Student: The target is a C-glycoside deglycosidase beta subunit domain-containing protein from an unclassified Microbacterium.

Target sequence: MARVLMLEGALGSAPEGYLLRISLPWIRSMPLSCVTGLRVQIDAEPEERLTIDIDGRTVTPSDLARSDKWWFLQDHLQLRGHRRLRPGAHTVTASFQLVVPYLNGHDGGPLTVPFRDDRTLELDCPAPVPSASLPVA

Starting nanobody, numbered sequentially: QVKLQESGGGLVQPGGSLRLSCASSVPISNMFALGWYRQAPGKQRELVAGIIMGDILVYADSVKGRFTISRDDAKNTVFLQMNSLTTEDTAVYYCNAPEFGRRRGYTYWGQGTQVTVSS

Co-folded model of the target and the binder:
Amino acid sequence: MARVLMLEGALGSAPEGYLLRISLPWIRSMPLSCVTGLRVQIDAEPEERLTIDIDGRTVTPSDLARSDKWWFLQDHLQLRGHRRLRPGAHTVTASFQLVVPYLNGHDGGPLTVPFRDDRTLELDCPAPVPSASLPVA
Amino acid sequence: QVKLQESGGGLVQPGGSLRLSCASSVPISNMFALGWYRQAPGKQRELVAGIIMGDILVYADSVKGRFTISRDDAKNTVFLQMNSLTTEDTAVYYCNAPEFGRRRGYTYWGQGTQVTVSS
Repeated sequence: MARVLMLEGALGSAPEGYLLRISLPWIRSMPLSCVTGLRVQIDAEPEERLTIDIDGRTVTPSDLARSDKWWFLQDHLQLRGHRRLRPGAHTVTASFQLVVPYLNGHDGGPLTVPFRDDRTLELDCPAPVPSASLPVA
Repeated sequence: QVKLQESGGGLVQPGGSLRLSCASSVPISNMFALGWYRQAPGKQRELVAGIIMGDILVYADSVKGRFTISRDDAKNTVFLQMNSLTTEDTAVYYCNAPEFGRRRGYTYWGQGTQVTVSS
């Protein structure tokens, strides 16, 4: 099964740096409290001050564990970085571990499943226009 | 509300095999996690095998290579094939499907099915 986290239009500019939108890697909405170890690298440089937009608020990755909010189906989780990016293409890595509720590993700690996506993304790429004005058969 | 019913337990000699079934009252195709747990007398429940996000399989180290979890979405049923059984596998076996949104440790547990491995 493909584990795509970032689509073509995922990377955007912002006044204080950049925005990165990551897609839910599951076919149903899931609690944000299941997301741990969220990390971003741009051009092989780690983002040291990564934050996340949740319901109009900006929180840190460590706040997700205590959140009662959800990552909704068809929503993108919007991340913020604090480095201005030059126009053009960038290499982007997004990764996190998904904590599986009510399951523990052999060491007694929580069972986790890692996710990673590595892409080359164009800054401020317009979203693809769907072929919604379709040829009708 | 999810209802789960285990079956297929019984008495078996060491080295024998059993296949457990867990029938679900709701579709299992979109469940985040489905799992088999076991509890021996005087011990806590422990994970035996699980299916995470549809296709990520996990096994306790003590059962790797001997047990196989699988599912049949059309029958809403999860299976645990248990081979090369030993007396340490004696336990009540439970299946579960954790509910999202109930973070205080709430999952639905069935009545369980007894597996006894004895010569």

Tutor: All the structures and changes in binding here come from computation, not measurement.

Student: What does P98L do in the binder's CDR3?

Tutor: It ranks better than the starting design. Proline lies against the target's Y102, while leucine also reaches P101, so the longer nonpolar side chain probably covers this loop more fully. Nearby, the binder's G101 gains a backbone hydrogen bond to target S29, although its F32 loses target P101. This design becomes the template.

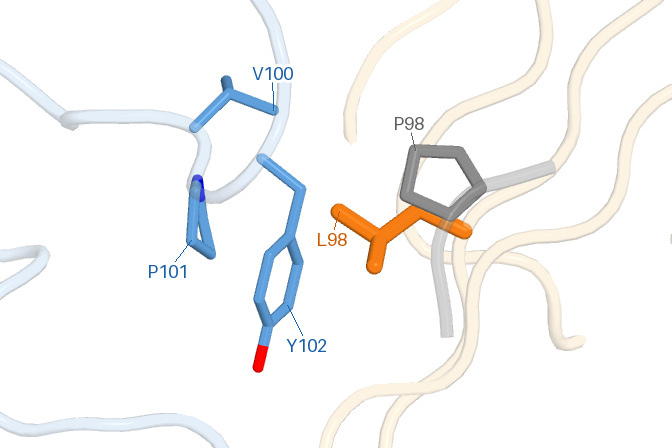
P98L beside target V100, P101 and Y102, with the old side chain gray, the new one orange and target residues blue. Throughout, dashed lines are the polar contacts of just the one model drawn; the text follows the consensus of the predictions, so the two can differ.

Student: How about N96D/F100L, also in CDR3?

Tutor: That scores far below the template. The binder's N96 only grazes target L103, but its F100 rests on S29, M30, P31, W70 and P101 and makes a backbone hydrogen bond to R28. The variant cannot be placed reliably. Losing the broad ring is a plausible cause, as is putting a charge near a leucine.

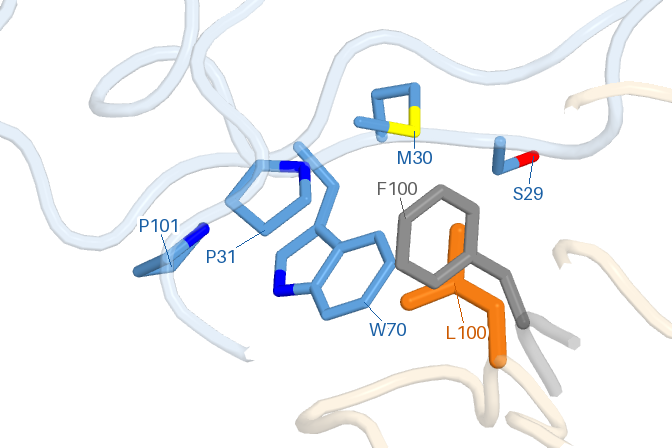
F100L with target S29, M30, P31, W70 and P101.

Student: And F32L/F100L?

Tutor: The pair is predicted to weaken binding greatly, and its binding mode is uncertain. In CDR1, F32 sits against the target's hydrophobic W26, M30, L98 and V100. Leucine is nonpolar too, but may be too small to replace the rings at these two binder positions.

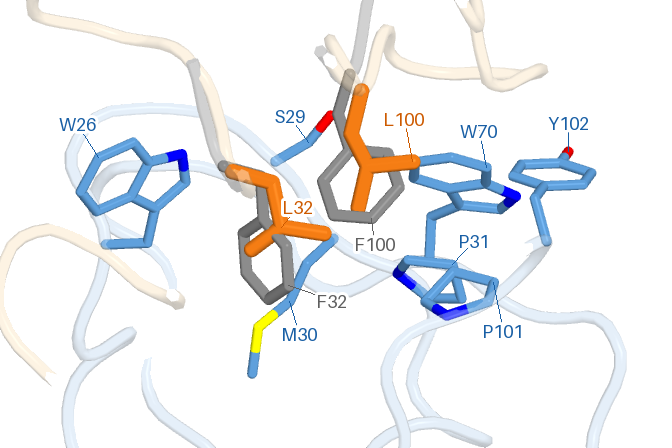
F32L/F100L among target W26, M30, P31, W70 and P101.

Student: What happens with D55A/E99D?

Tutor: It ranks worse. Alanine removes the salt bridge from CDR2's D55 to target R3, and shortening CDR3's E99 ends a faint contact with target R28. The binder's F32 also loses much of its packing. The missing charge pair is a likely contributor, though the substitutions are not separated.

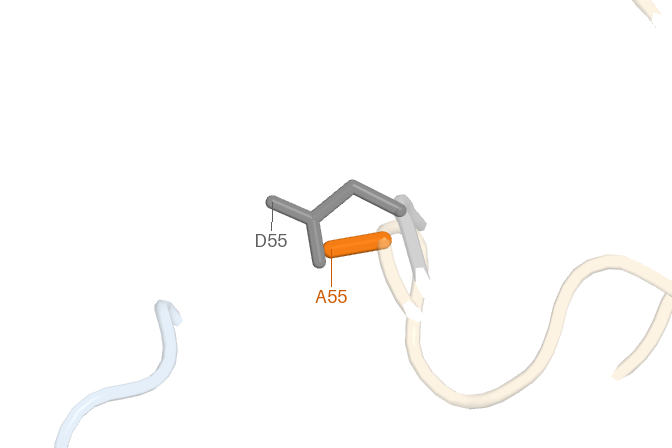
D55A, with no target residue close enough to be drawn.

Student: What about F32W/T107S?

Tutor: This is predicted to be strongly deleterious, and no dependable structure emerges. Tryptophan may be too bulky for the hydrophobic site that holds the binder's F32. In CDR3, serine also lacks the methyl group of T107, which contacts target Y102.

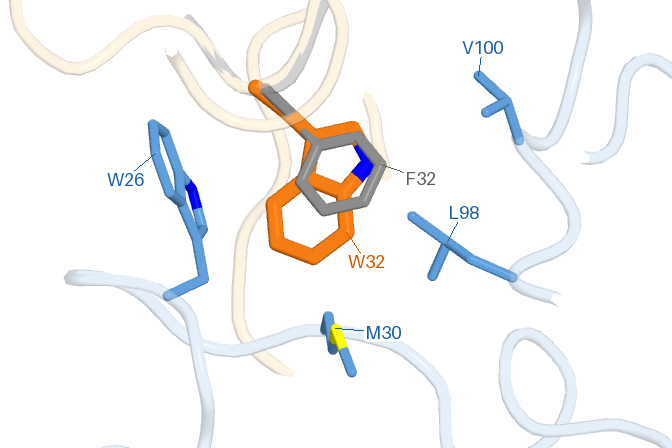
F32W with target W26, M30, L98 and V100.

Student: How does I52L/L98I fare?

Tutor: It scores below the template. In CDR2, leucine adds target L111 and V113 to the contact I52 has with V100. In CDR3, isoleucine trades target P101 for L103, and the binder's R103 leaves target W70. The contacts don't clearly explain the drop, but both substitutions only move a branch point, suggesting that shape matters as well as hydrophobicity.

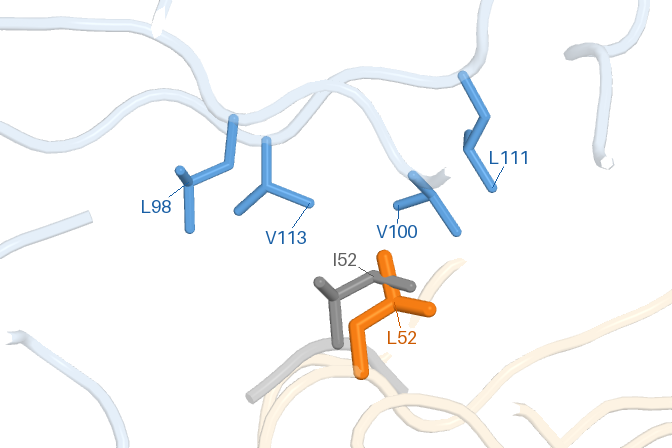
I52L with target L98, V100, L111 and V113.

Student: What comes of N30S/M31N in CDR1?

Tutor: It ranks far worse. The binder's N30 lies along target I27 and R28, while M31 just brushes W26. With no trustworthy model of the variant, the reason is unclear, though the substitutions might reshape the loop that presents the binder's F32.

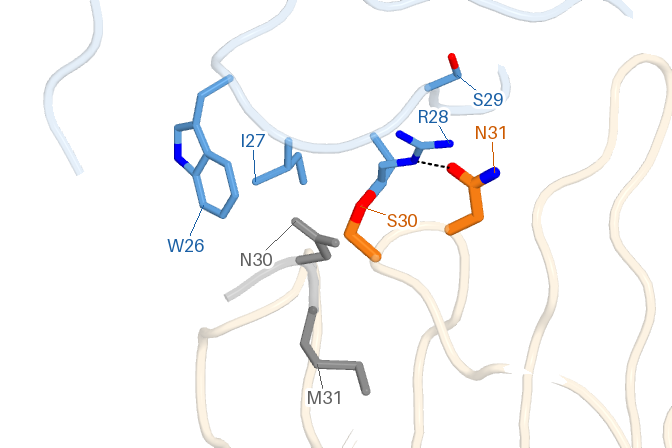
N30S/M31N beside target W26, I27, R28 and S29.

Student: And G105N alone, in CDR3?

Tutor: It is predicted to weaken binding. Glycine hardly meets target W70 and Y102, whereas asparagine settles against Y102. However, the binder's L98 loses that same tyrosine, and its F32 and M53 lose target M30 and L98, respectively. The new contact seems to come at the expense of existing packing.

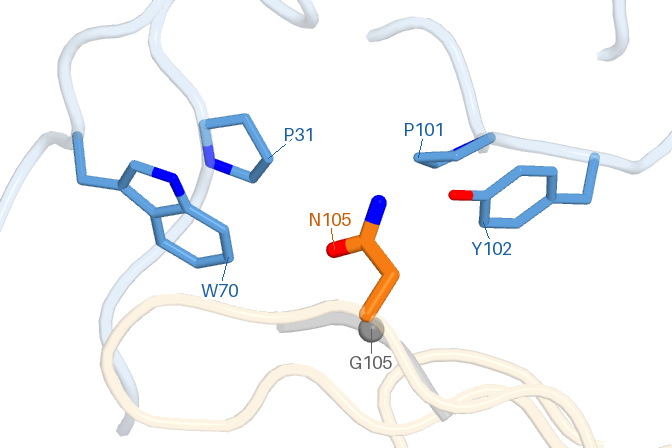
G105N near target P31, W70, P101 and Y102.

Student: What does F32L/R103W give?

Tutor: A design that scores far below the template, with no convincing placement on the target. CDR3's R103 lies against target W70 and F72, and tryptophan there removes a flexible, charged side chain. F32L again takes the ring from its hydrophobic site, which makes it a suspect without clearing its partner.

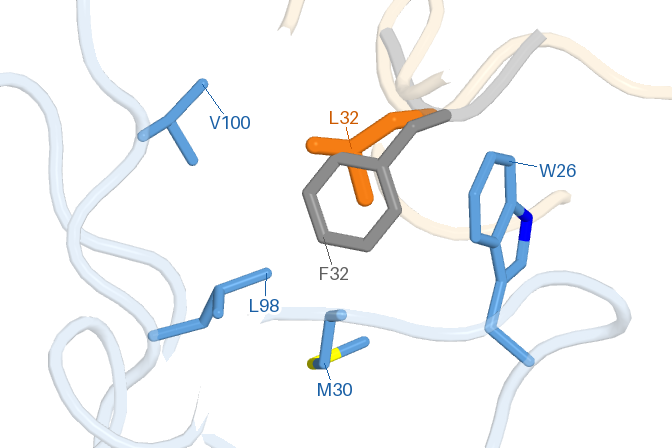
F32L with target W26, M30, L98 and V100.

Student: How about A33R/F100Y?

Tutor: It is predicted to be highly deleterious, and the geometry of the complex is unresolved. CDR1's A33 faces target V100 and L103, an unpromising place for a long, charged arginine. Tyrosine keeps the binder's F100 ring but adds a hydroxyl in largely nonpolar surroundings. Either could be responsible.

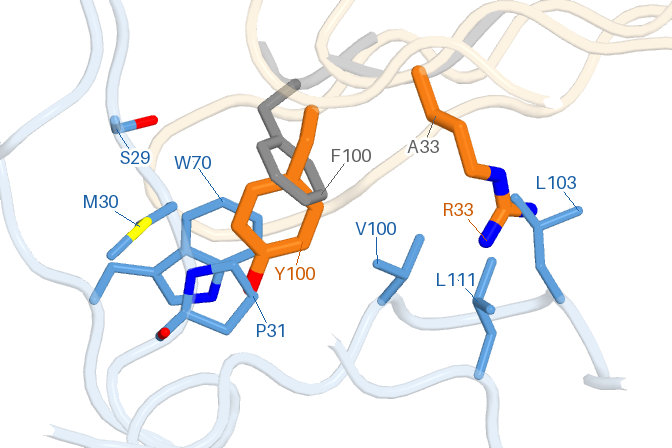
A33R/F100Y with target M30, P31, W70, V100 and L103.

Student: What happens with V58T/G105P?

Tutor: It ranks better. In CDR2, V58 only skims target V113, while threonine hydrogen-bonds to H106, as do the backbones of the binder's L47 and A60. In CDR3, proline nestles against target P101 and Y102, with a backbone hydrogen bond to Y102, and may also stiffen the loop. These gains appear to outweigh some lost packing by the binder's F32, Y37 and I52. Both substitutions enter the template, sharing the credit.

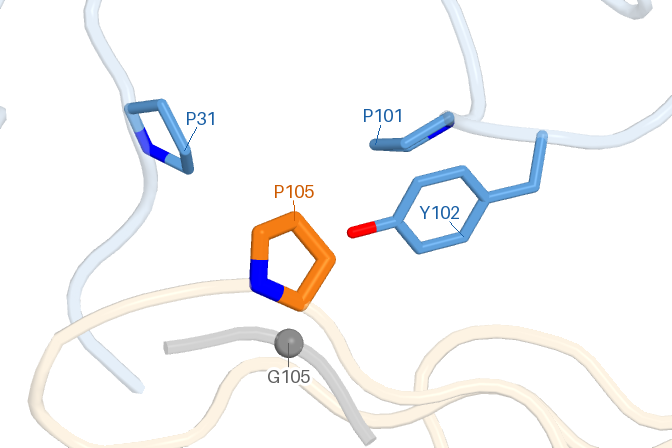
G105P beside target P31, P101 and Y102.

Student: And I56V/Y59N in CDR2?

Tutor: That scores below the new template. Valine loses the contact I56 has with target R3, and asparagine loses Y59's light touch on H106. The framework suffers too, as Y37 gives up a hydrogen bond to the target's N104 backbone and L47 leaves target G105 and L111. The larger residues may help position this side of the binder.

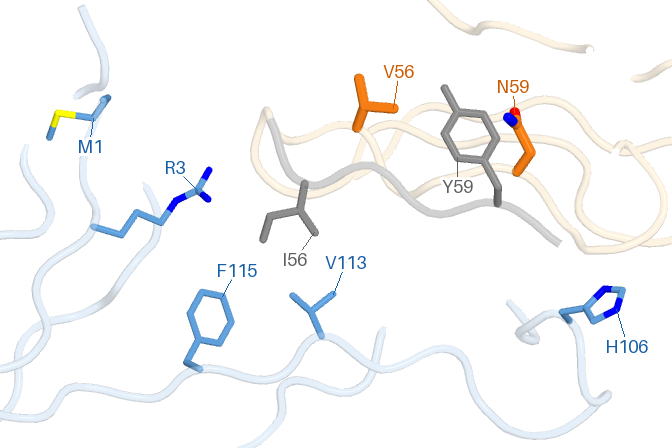
I56V/Y59N near target M1, R3, H106, V113 and F115.

Student: What about F32I/Y59S?

Tutor: It ranks far worse. Where phenylalanine spans target W26, L98 and V100, isoleucine keeps only W26. Serine gains a backbone hydrogen bond to target H106, but the binder's L47 and Y37 lose their bonds to target H106 and N104. An underfilled hydrophobic site and a loosened framework could both contribute.

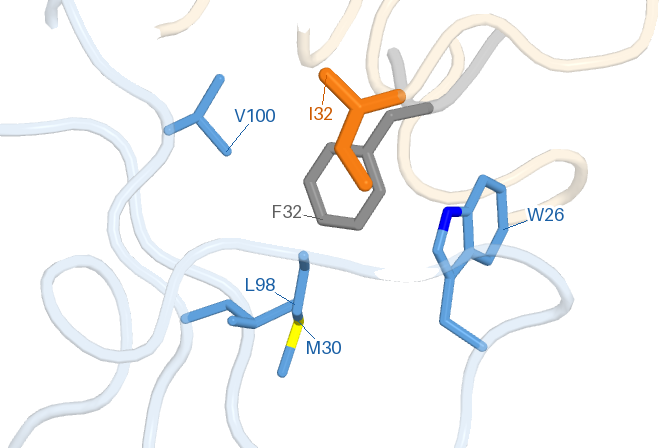
F32I with target W26, M30, L98 and V100.

Student: What does N30E do in CDR1?

Tutor: It is predicted to be neutral. Glutamate keeps asparagine's packing against target R28 and adds a salt bridge to it. Perhaps the cost of pulling the charges away from water cancels their attraction. The template keeps N30.

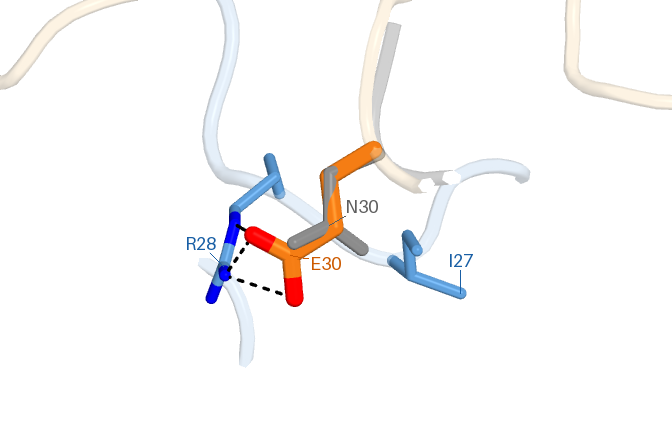
N30E beside target I27 and R28.

Student: How does A33V/G54R fare?

Tutor: This pair is predicted to strengthen binding. In CDR1, valine makes firm contact with target L103, which alanine scarcely reaches. In CDR2, arginine lies against target W26, an aromatic surface that suits its long chain and positive charge and that glycine leaves mostly unused. The binder's R104 also gains a hydrogen bond to target Y102, while its L47 loses target L111. Both substitutions plausibly fill gaps, and both are carried forward.

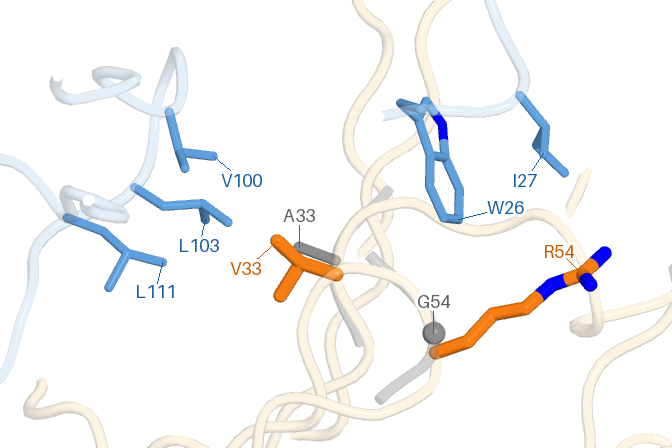
A33V/G54R with target W26, I27, V100, L103 and L111.

Student: And L98Y/R103Y in CDR3?

Tutor: It ranks worse than the updated template. Tyrosine 98 keeps leucine's contacts with target V100, P101 and L103 and adds a hydrogen bond to the P101 backbone. Binder position 103 stays marginal against target W70. Yet the binder's N96, F100 and R104 lose target L103, P101 and Y102, respectively, so the added bulk may displace useful neighbors.

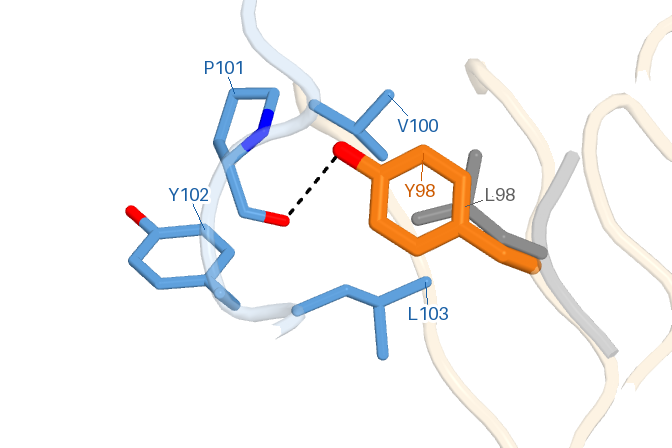
L98Y with target V100, P101, Y102 and L103.

Student: What comes of I52M/L98P?

Tutor: It scores far below the template, and the binder docks differently. Methionine keeps target V113 but loses L111. Proline at binder position 98 holds only target L103, giving up V100 and P101. That fits the earlier preference for leucine over proline, though the shifted pose makes individual effects hard to read.

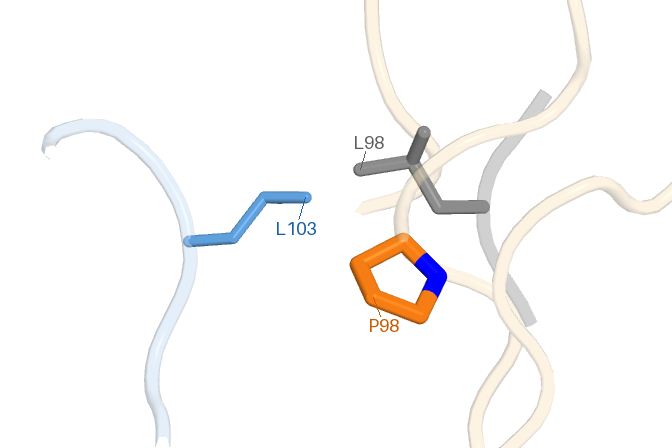
L98P beside target L103.

Student: What about F100P/P105Y in CDR3?

Tutor: Binding is predicted to weaken sharply. Proline 100 touches target R28 instead of M30, P31 and P101. Tyrosine 105 spreads over target P31, W70, P101 and Y102, but the backbone hydrogen bond to Y102 disappears, and the binder's L98 loses target V100 and P101. An aromatic ring at the new position apparently cannot make up for the loop's original arrangement.

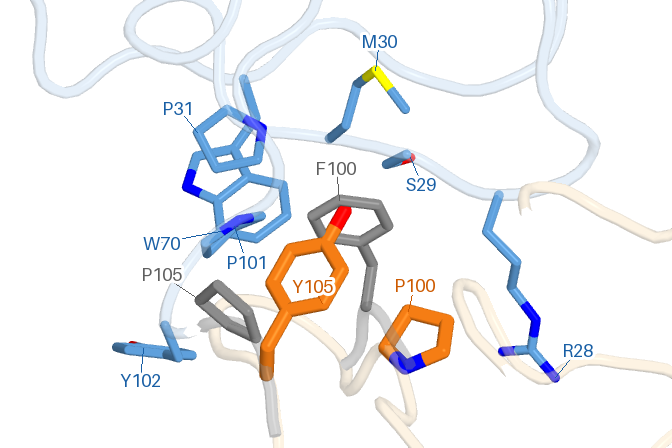
F100P/P105Y with target R28, M30, P31, W70, P101 and Y102.

Student: Which design is best overall?

Tutor: The one carrying A33V/G54R/V58T/P98L/G105P. It ranks far better than the start, and its predicted interface is confident.

Its sequence: QVKLQESGGGLVQPGGSLRLSCASSVPISNMFVLGWYRQAPGKQRELVAGIIMRDILTYADSVKGRFTISRDDAKNTVFLQMNSLTTEDTAVYYCNALEFGRRRPYTYWGQGTQVTVSS

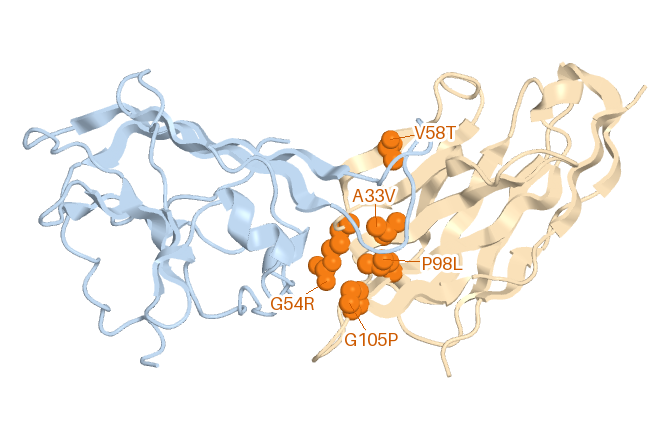
The whole final complex, with the target pale blue, the binder pale orange and side chains that differ from the start as orange spheres.

Student: So what does this target want from a binder?

Tutor: The predictions favor closely fitted nonpolar side chains at the center. The binder's F32 covers target W26, L98 and V100, and its F100 covers M30, P31 and P101. Every variant replacing either phenylalanine ranks far worse, though each carries a second substitution. The target's loop from V100 to L103 suits leucine at binder position 98, the clearest single gain, with valine at 33 and proline at 105 favored within their pairs. In CDR2, I52 and M53 supply further hydrophobic contact, and R54 lies on target W26.

Around that core, the models favor an acidic residue at binder position 55 for target R3, a hydroxyl at 58 for target H106, and keeping framework Y37 and L47 against the target's L103 to H106 stretch.

They argue against asparagine at binder position 105 and, less directly, against arginine at 33, reshaping the leucine at 98, or shrinking the side chains at 56 and 59. A new hydrogen bond or salt bridge does not by itself improve predicted binding, especially when neighboring residues lose their packing.